Q: The target is a T9SS type A sorting domain-containing protein from an unclassified Flavobacterium.

Target sequence: MLKIILSPNPTSRFLNLNFKSQGKKGKLKVINTSGQIILEKNIFSQNGIFQDQFDVSRLNNGVYILLVQDEKKGDCKKFIKQ

Starting antibody Fv, with heavy (HC) and light (LC) chains each numbered sequentially: VH: EVQLQQSGPVLVKPGASVKISCKASGYTFTDSNMHWVRQSNGKSLEWIGRIDPENGKTSYKHNFKDKASLTVDKSSSTAYMELHSLTSEDSAVYYCARDILMYWGQGTTLTVSS VL: QAVVTQESALTTSPGETVTLTCRSSTGAITKNNVVNWVQEKPDHLFTGLIAGTDVRVPGVPARFSGSLIGDKAALTITGAQTEDEAIYFCALVYNGVWVFGGGTKLTVL

Backbone model:
């Protein structure tokens, strides 16, 4: 189980991602309520932690699902753009 | 160890209403939407709807809008589906599944028989 | 009305690689689609395998992988095991509504 930390949530522009993992490489996907993957990005860990910041200012207001994986397993967490 | 524990099997007569529960553990309940799915006659799967446990907002497949009512109790980390005006065609196994269908409950068998 | 189509049945042997496919009536399945794979074992036991096209659910064996092949989604089992005998469903999302395929019965002999 990946424990995903997102801040701020809700957000208007920047969303900060943090989760611990034993893998070096990871991926994230942002999914809208219509079921479309609207952003996909490779992420890399430092000292067993994936950290990234991404700009969501161009997303429509609403609820989104962040799907993350480390190497070959993942989990998801909901966030709000407003 | 995400777990979704559903309430036990139900036998009811046509016209009844039932309420099926889904208790979540192993994650923060409000982090993910809860979905409901049914499987009729051991065959096809049908998505019924979803609920956002943060605010109770629901979305339903069109043919289930008058059949199902989804609710949550945040304090007990439990999602509920109430099914209304049951007919024999509603006999199925009903599942809760965490967003995006990554974790499934064990199923609740509903039998509607006269 | 979207229809999601899968092979009705496939047979493989232990140790072999088998690929199950998932096709949408609305057109090609692309990297912008959300595709999930779930496994049904006897007594109505459902287990999520792959979410978001290629993301493995925690606890799912590494032999399961998801991908896009041409205009279809695919679930590949590399080195199939006898316990992989099951029914496999794919699911897609159209305007926020999940649509399941009819399922593929995989036999491992």
């Amino acid at each position: 189980m990946l424990k995903i930390i997102l801040s701020p949530n809700p957000t208007s522009r920047f969303l900060n991602l943090n989760f611990k993992s034993q893998g070096k490489k990871g991926k994230l996907k942002v999914i809208n309520t219509s079921g479309q993957i609207i952003l996909e990005k490779n992420i890399f860990s430092q000292n067993g932690i994936f950290q990234d910041q991404f700009d969501v200012s161009r997303l429509n207001n609403g609820v989104y699902i962040l799907l993350v994986q480390d190497e070959k397993k993942g989990d998801c967490k909901k966030f709000i753009k407003q | 160890e995400v777990q979704l524990q559903q309430s036990g099997p139900v036998l009811v007569k046509p016209g009844a209403s039932v309420k099926i529960s889904c208790k979540a553990s192993g994650y923060t309940f409000t982090d993910s939407n809860m979905h409901w799915v049914r499987q009729s006659n051991g065959k096809s799967l049908e998505w019924i709807g979803r609920i956002d446990p943060e605010n109770g907002k629901t979305s339903y497949k069109h043919n289930f809008k008058d059949k199902a009512s989804l609710t949550v109790d945040k304090s007990s980390s439990t999602a509920y589906m109430e099914l209304h005006s049951l007919t024999s065609e509603d006999s199925a196994v009903y599942y809760c599944a965490r967003d995006i269908l990554m974790y499934w409950g064990q199923g609740t068998t509903l039998t509607v028989s006269s | 009305q979207a229809v999601v189509t899968q092979e009705s049945a496939l047979t493989t042997s232990p140790g072999e690689t088998v690929t199950l496919t998932c096709r949408s009536s609305t057109g090609a399945i692309t990297k912008n689609n959300v595709v999930n794979w779930v496994q049904e074992k006897p007594d109505h036991l459902f287990t999520g395998l792959i979410a978001g096209t290629d993301v493995r659910v925690p606890g799912v064996p590494a032999r399961f992988s998801g991908s896009l092949i041409g205009d279809k989604a695919a679930l590949t089992i590399t080195g199939a095991q006898t316990e992989d005998e099951a029914i496999y469903f794919c699911a897609l999302v159209y305007n926020g509504v999940w649509v399941f395929g009819g399922g593929t019965k995989l036999t491992v002999l």

All structures and binding outcomes here are computed, and none has been tested by experiment.

What does glutamate do in place of LC Gly52, whose backbone hydrogen-bonds to target Lys29 from CDR-L2?

A: It is predicted to impair binding severely. Glutamate keeps that bond and presses against target Lys29, Ile31, Ile37 and Leu67, while LC Asn32 loses its backbone bond to Ile37. A charged side chain probably fits poorly in this tight, largely hydrophobic spot.

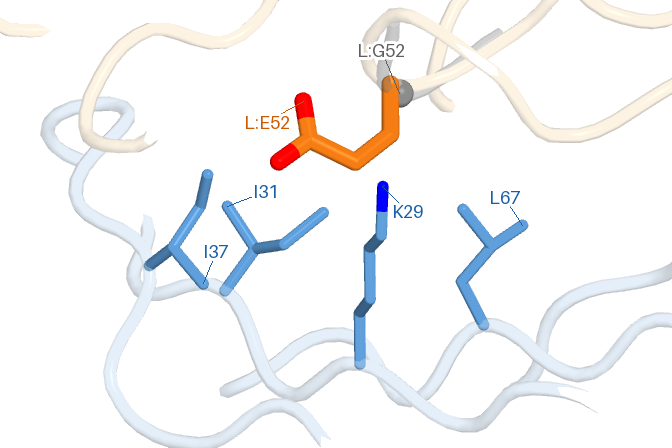
Glutamate in place of LC Gly52, with the old residue gray, the new orange, and target Lys29, Ile31, Ile37 and Leu67 blue. Throughout, dashed lines are the polar contacts of just the one model drawn; only those that persist from model to model count as bonds in the text.

Q: And arginine in place of LC Asn32, which bonds backbone to backbone with target Ile37 from CDR-L1?

A: The predicted effect is positive, making this design the incumbent. Arginine keeps the same bond and adds no contact. LC Asp54 no longer sits near the like-charged target Glu40, which may help, but the cause is unclear.

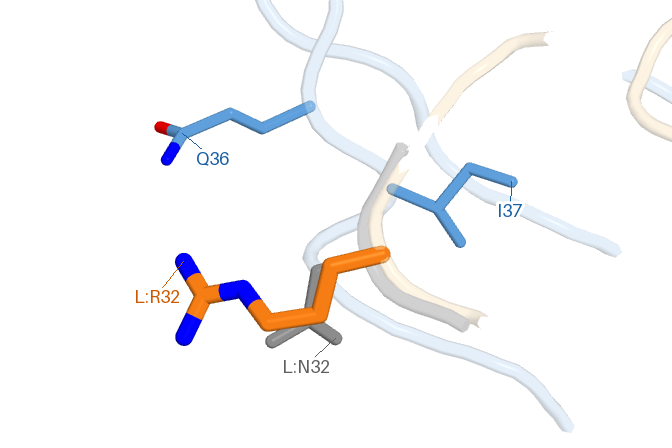
Arginine in place of LC Asn32, beside target Gln36 and Ile37.

Q: HC Asp99, in CDR-H3, rests against target Ile65. What about valine there?

A: The design is predicted to bind far more weakly. Valine touches target Cys76 instead, and CDR-H1 loses packing against Met1, Lys77 and Lys78. The acid may help position the loops beside this lysine-rich stretch.

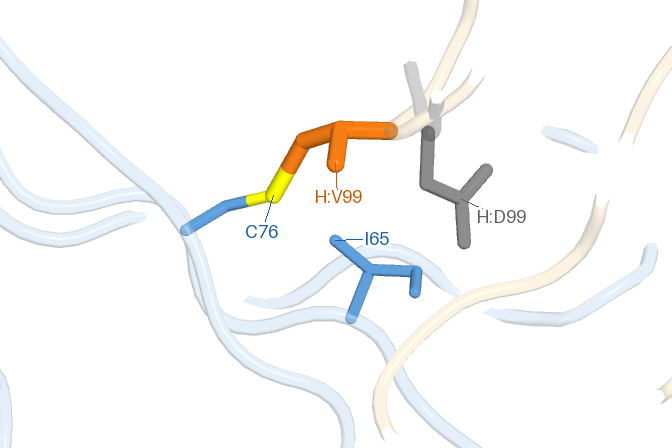
Valine in place of HC Asp99, near target Ile65 and Cys76.

Q: What follows from arginine in place of LC Val93, which lies against target Gly35 in CDR-L3?

A: It is predicted to impair binding. Arginine still touches Gly35, but other contacts go, including LC Val34 with Gly35 and HC Asp99 with target Ile65. The long, charged side chain probably displaces its neighbors.

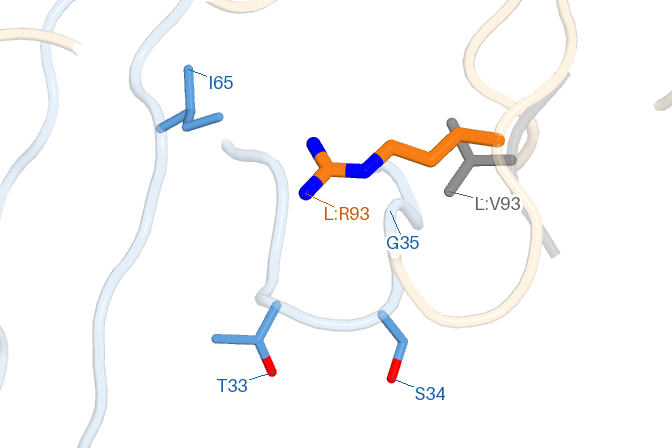
Arginine in place of LC Val93, with target Thr33, Ser34, Gly35 and Ile65.

Q: Suppose valine goes in place of both HC Asp31, which forms a salt bridge with target Lys77, and LC Thr53, which has no steady target contact.

A: The predicted effect is strongly negative. HC Val31 keeps the packing on Lys77 and a backbone bond to target Lys78 but cannot form the salt bridge, and LC Val53 gains nothing. The lost charge pair is the likelier cause, though the substitutions are not separated.

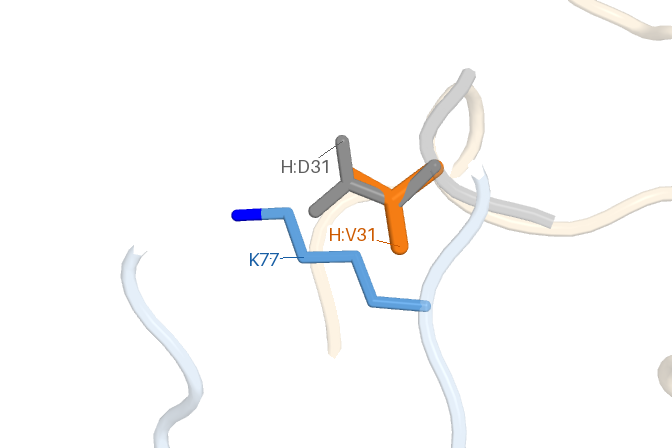
Valine in place of HC Asp31, beside target Lys77.

Q: How about leucine in place of HC Ile100, which touches target Leu67 in the incumbent?

A: This is predicted to improve binding, and leucine is carried forward alongside LC Arg32. It reaches target Ile31, Ile65, Leu67 and Cys76. Branching one carbon farther from the backbone apparently lets it cover more of this hydrophobic patch.

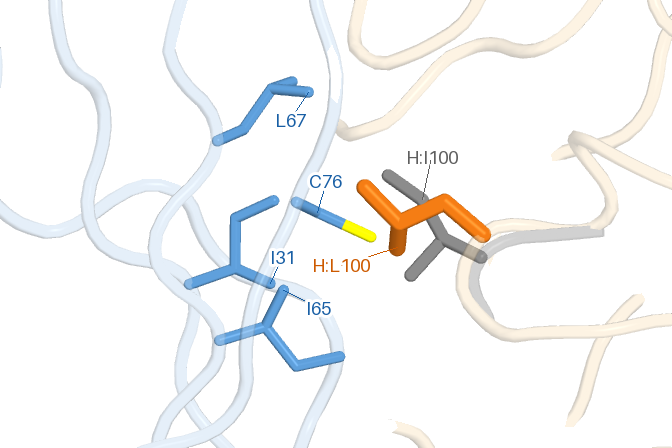
Leucine in place of HC Ile100, among target Ile31, Ile65, Leu67 and Cys76.

Q: Take glutamate in place of HC Asp99, on target Ile65, together with alanine in place of LC Val93, on target Gly35.

A: Predicted binding is essentially unchanged, so the incumbent stays. Glutamate touches Ile65 and target Cys76, while alanine only grazes Ser34 and Gly35. Keeping the acid and shrinking the valine both seem tolerated, unless their effects cancel.

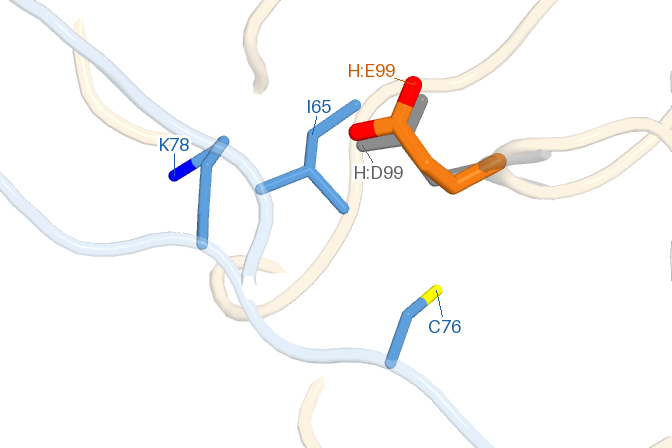
Glutamate in place of HC Asp99, with target Ile65, Cys76 and Lys78.

Q: LC Gly96 shares a backbone hydrogen bond with target Ser34. What does leucine do in its place?

A: The design is predicted to bind more weakly. Leucine lies against target Thr33 and Ser34, but the hydrogen bond disappears. Glycine probably allows a close backbone approach that added packing cannot replace.

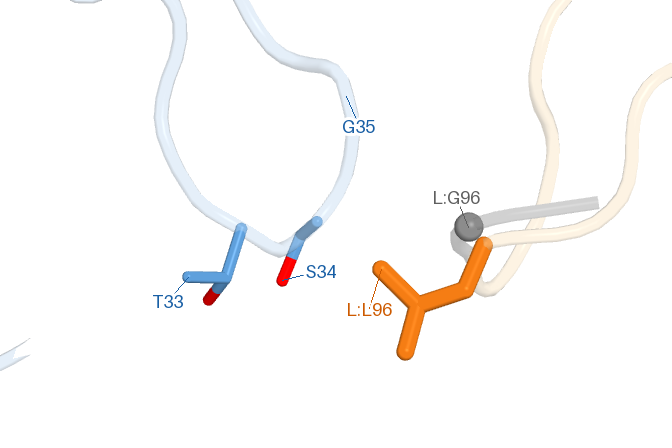
Leucine in place of LC Gly96, by target Thr33, Ser34 and Gly35.

Q: And arginine in place of HC Leu100, which contacts target Ile31, Ile65, Leu67 and Cys76?

A: The predicted effect is sharply negative. No reliable bound arrangement emerges, so new contacts cannot be described. Burying a charge against that hydrophobic patch is presumably costly.

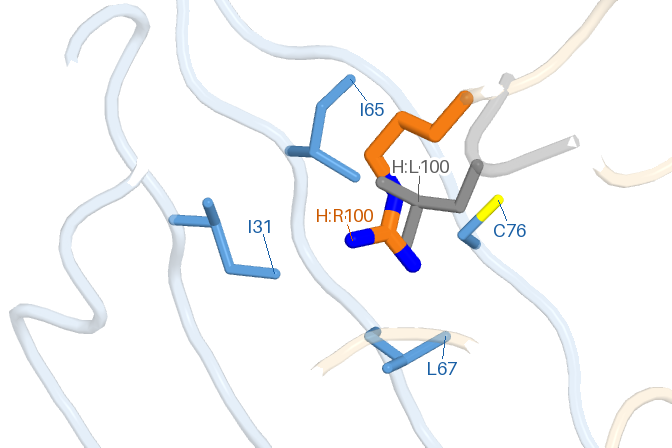
Arginine in place of HC Leu100, shown with target Ile31, Ile65, Leu67 and Cys76.

Q: What about isoleucine in place of LC Val55, which sits on target Leu67, Gln69 and Gly74?

A: It is predicted to impair binding. Isoleucine gains target Lys27 and Lys29 but leaves Gly74, and LC Arg56 loses its bond to the backbone of target Lys72. Even one extra carbon may shift CDR-L2.

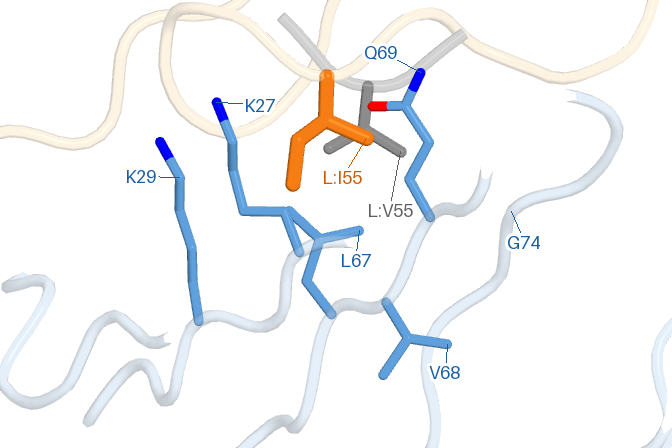
Isoleucine in place of LC Val55, amid target Lys27, Lys29, Leu67, Val68, Gln69 and Gly74.

Q: Consider methionine in place of LC Arg32, backbone-bonded to target Ile37, with leucine in place of LC Val57, which just brushes target Gly74.

A: Together they are predicted to weaken binding. Both positions keep their contacts, leaving the result unexplained. Giving up the arginine may matter, but leucine could share the blame.

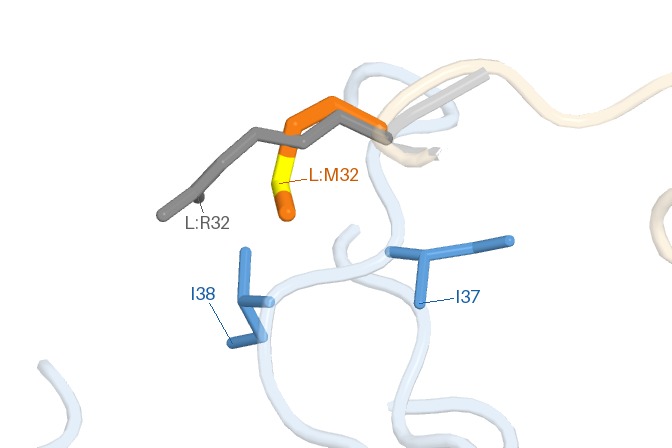
Methionine in place of LC Arg32, next to target Ile37 and Ile38.

Q: LC Arg56 hydrogen-bonds to the backbones of target Lys72 and Gly74. How does serine fare there?

A: The predicted effect is neutral, and arginine stays. Serine bonds to both through its own backbone and nestles against target Lys72 and Lys73. This suggests the main chain can do most of the work here.

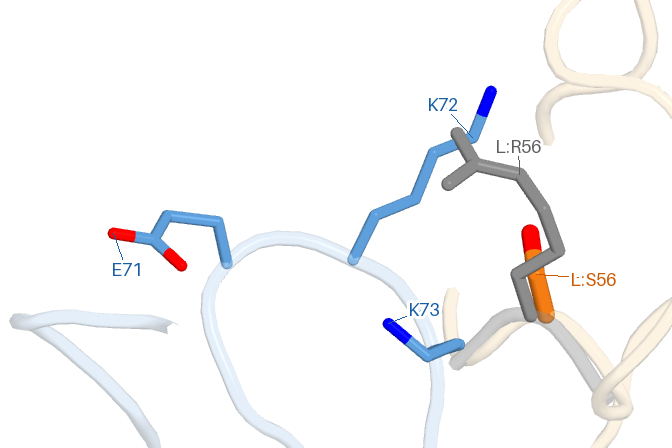
Serine in place of LC Arg56, near target Glu71, Lys72 and Lys73.

Q: What of tyrosine in place of LC Arg32, bonded to target Ile37, plus phenylalanine in place of LC Val34, which meets target Ile31, Gly35 and Ile37?

A: This design is predicted to bind much more weakly. Tyrosine keeps the backbone bond. Phenylalanine touches Ile31 and Ile37 and bonds to Gly35 through its backbone, but HC Leu100 loses Ile31. The ring may crowd the hydrophobic patch, although neither substitution is isolated.

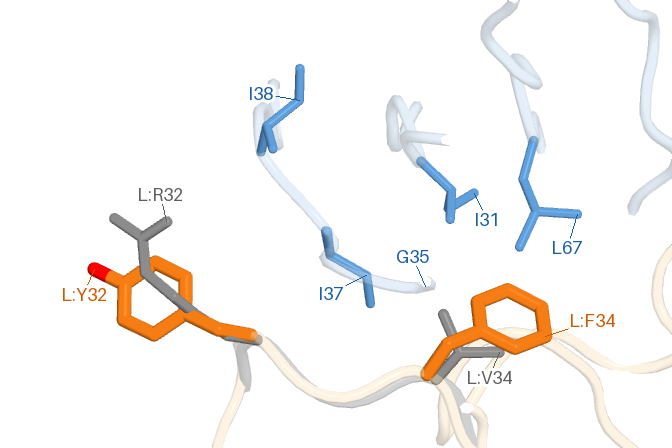
Phenylalanine in place of LC Val34 and tyrosine in place of LC Arg32, with target Ile31, Gly35, Ile37, Ile38 and Leu67.

Q: Suppose methionine goes in place of HC Asp99, on target Ile65, and phenylalanine in place of framework LC Ala51, which skims target Leu67.

A: The pair is predicted to impair binding greatly. Methionine touches target Ile65 and Cys76, and phenylalanine meets Leu67, Gly74 and Asp75, while HC Leu100 loses Ile31 and Leu67. Crowding by the ring, loss of the acid, or both could be responsible.

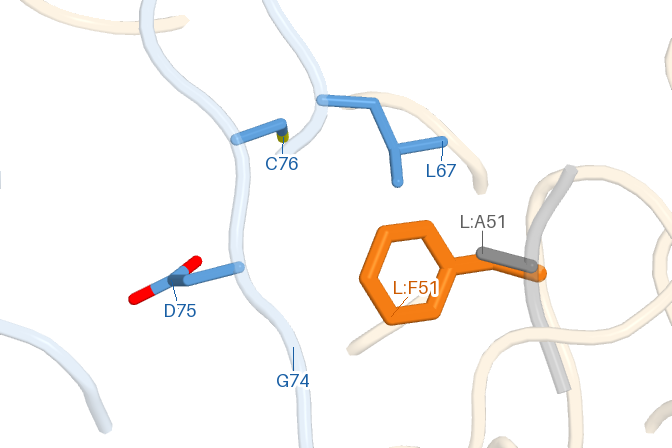
Phenylalanine in place of LC Ala51, against target Leu67, Gly74, Asp75 and Cys76.

Q: And phenylalanine in place of LC Tyr94, which has only glancing contact with target Ser34?

A: Predicted binding hardly moves, so tyrosine remains. Phenylalanine is just as peripheral, suggesting the hydroxyl contributes little.

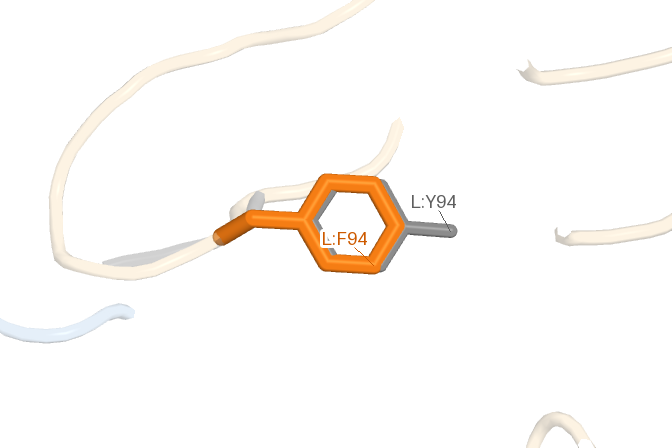
Phenylalanine in place of LC Tyr94, with no target residue close enough to draw.

Q: HC Tyr27, in CDR-H1, leans on target Met1. What does arginine do in its place?

A: The predicted effect is negligible, and the incumbent stands. Arginine keeps Met1 and forms a salt bridge with target Asp75, but HC Arg98 loses its own bridge to that aspartate. One charge pair seems simply to replace another.

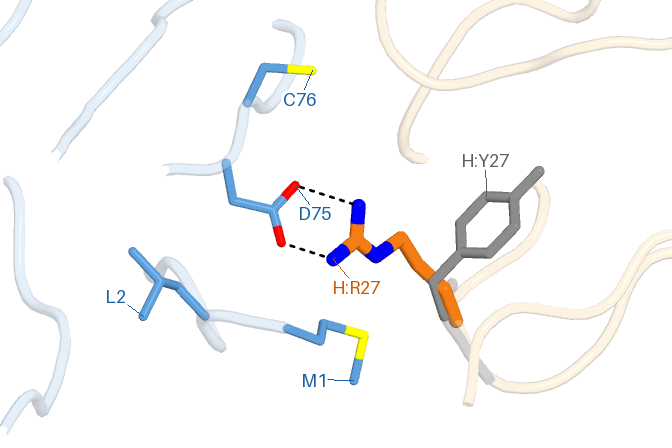
Arginine in place of HC Tyr27, with target Met1, Leu2, Asp75 and Cys76.

Q: What about asparagine in place of HC Ser32, lightly touching target Cys76 and Lys78, with arginine in place of LC Thr53, which lacks a steady contact?

A: The design is predicted to bind more tightly and becomes the incumbent. Asparagine hydrogen-bonds to the backbone of Cys76. Arginine forms a salt bridge with target Glu40, though it also approaches the like-charged Lys27 and Lys29. Either new bond, or both, could explain the gain.

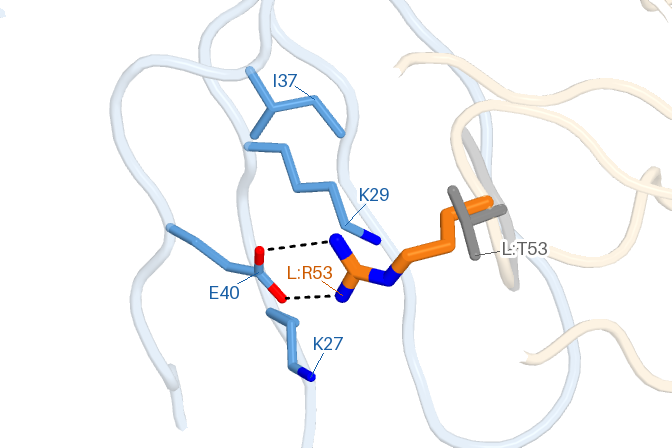
Arginine in place of LC Thr53, with target Lys27, Lys29, Ile37 and Glu40.

Q: Which design is best overall?

A: That one, carrying HC Asn32, HC Leu100, LC Arg32 and LC Arg53. It is predicted to bind far more tightly than the start, with a confidently modelled interface.

Its sequence is: VH: EVQLQQSGPVLVKPGASVKISCKASGYTFTDNNMHWVRQSNGKSLEWIGRIDPENGKTSYKHNFKDKASLTVDKSSSTAYMELHSLTSEDSAVYYCARDLLMYWGQGTTLTVSS VL: QAVVTQESALTTSPGETVTLTCRSSTGAITKRNVVNWVQEKPDHLFTGLIAGRDVRVPGVPARFSGSLIGDKAALTITGAQTEDEAIYFCALVYNGVWVFGGGTKLTVL

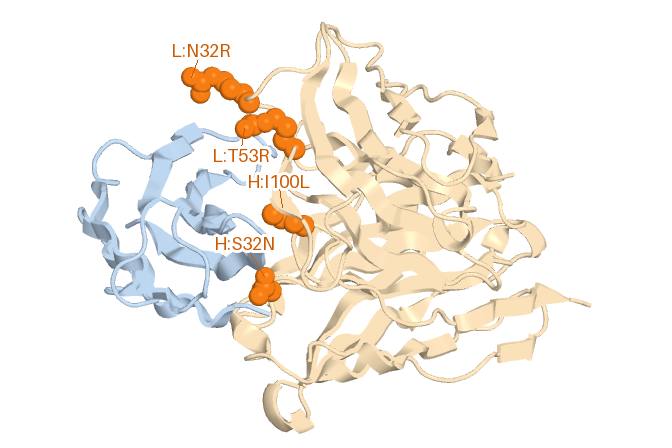
The final complex, with the target pale blue, the binder pale orange and the substituted side chains as orange spheres.

Q: What does this target want from a binder?

A: The predictions favor leucine at HC 100 on the hydrophobic patch of target Ile31, Ile65, Leu67 and Cys76, with compact valines nearby at LC 34 and LC 55.

Around that patch, the favored design pairs charges: HC Asp31 with target Lys77, HC Asp52 with Lys78, HC Arg98 with Asp75 and LC Asp54 with Lys29. LC Arg53 on target Glu40 and HC Asn32 on the Cys76 backbone are favored as a pair. An acid at HC 99 and arginine at LC 32 also appear preferred, for less clear reasons.

Backbone hydrogen bonds hold the edges, at target Ser34, Ile37, Gly74 and Lys78, and glycine is favored at LC 52 and LC 96, where the chains come close. The predictions argue against charges in the hydrophobic patch, arginine at LC 93, extra bulk at LC 55 and, less certainly, aromatic rings at LC 34 or LC 51.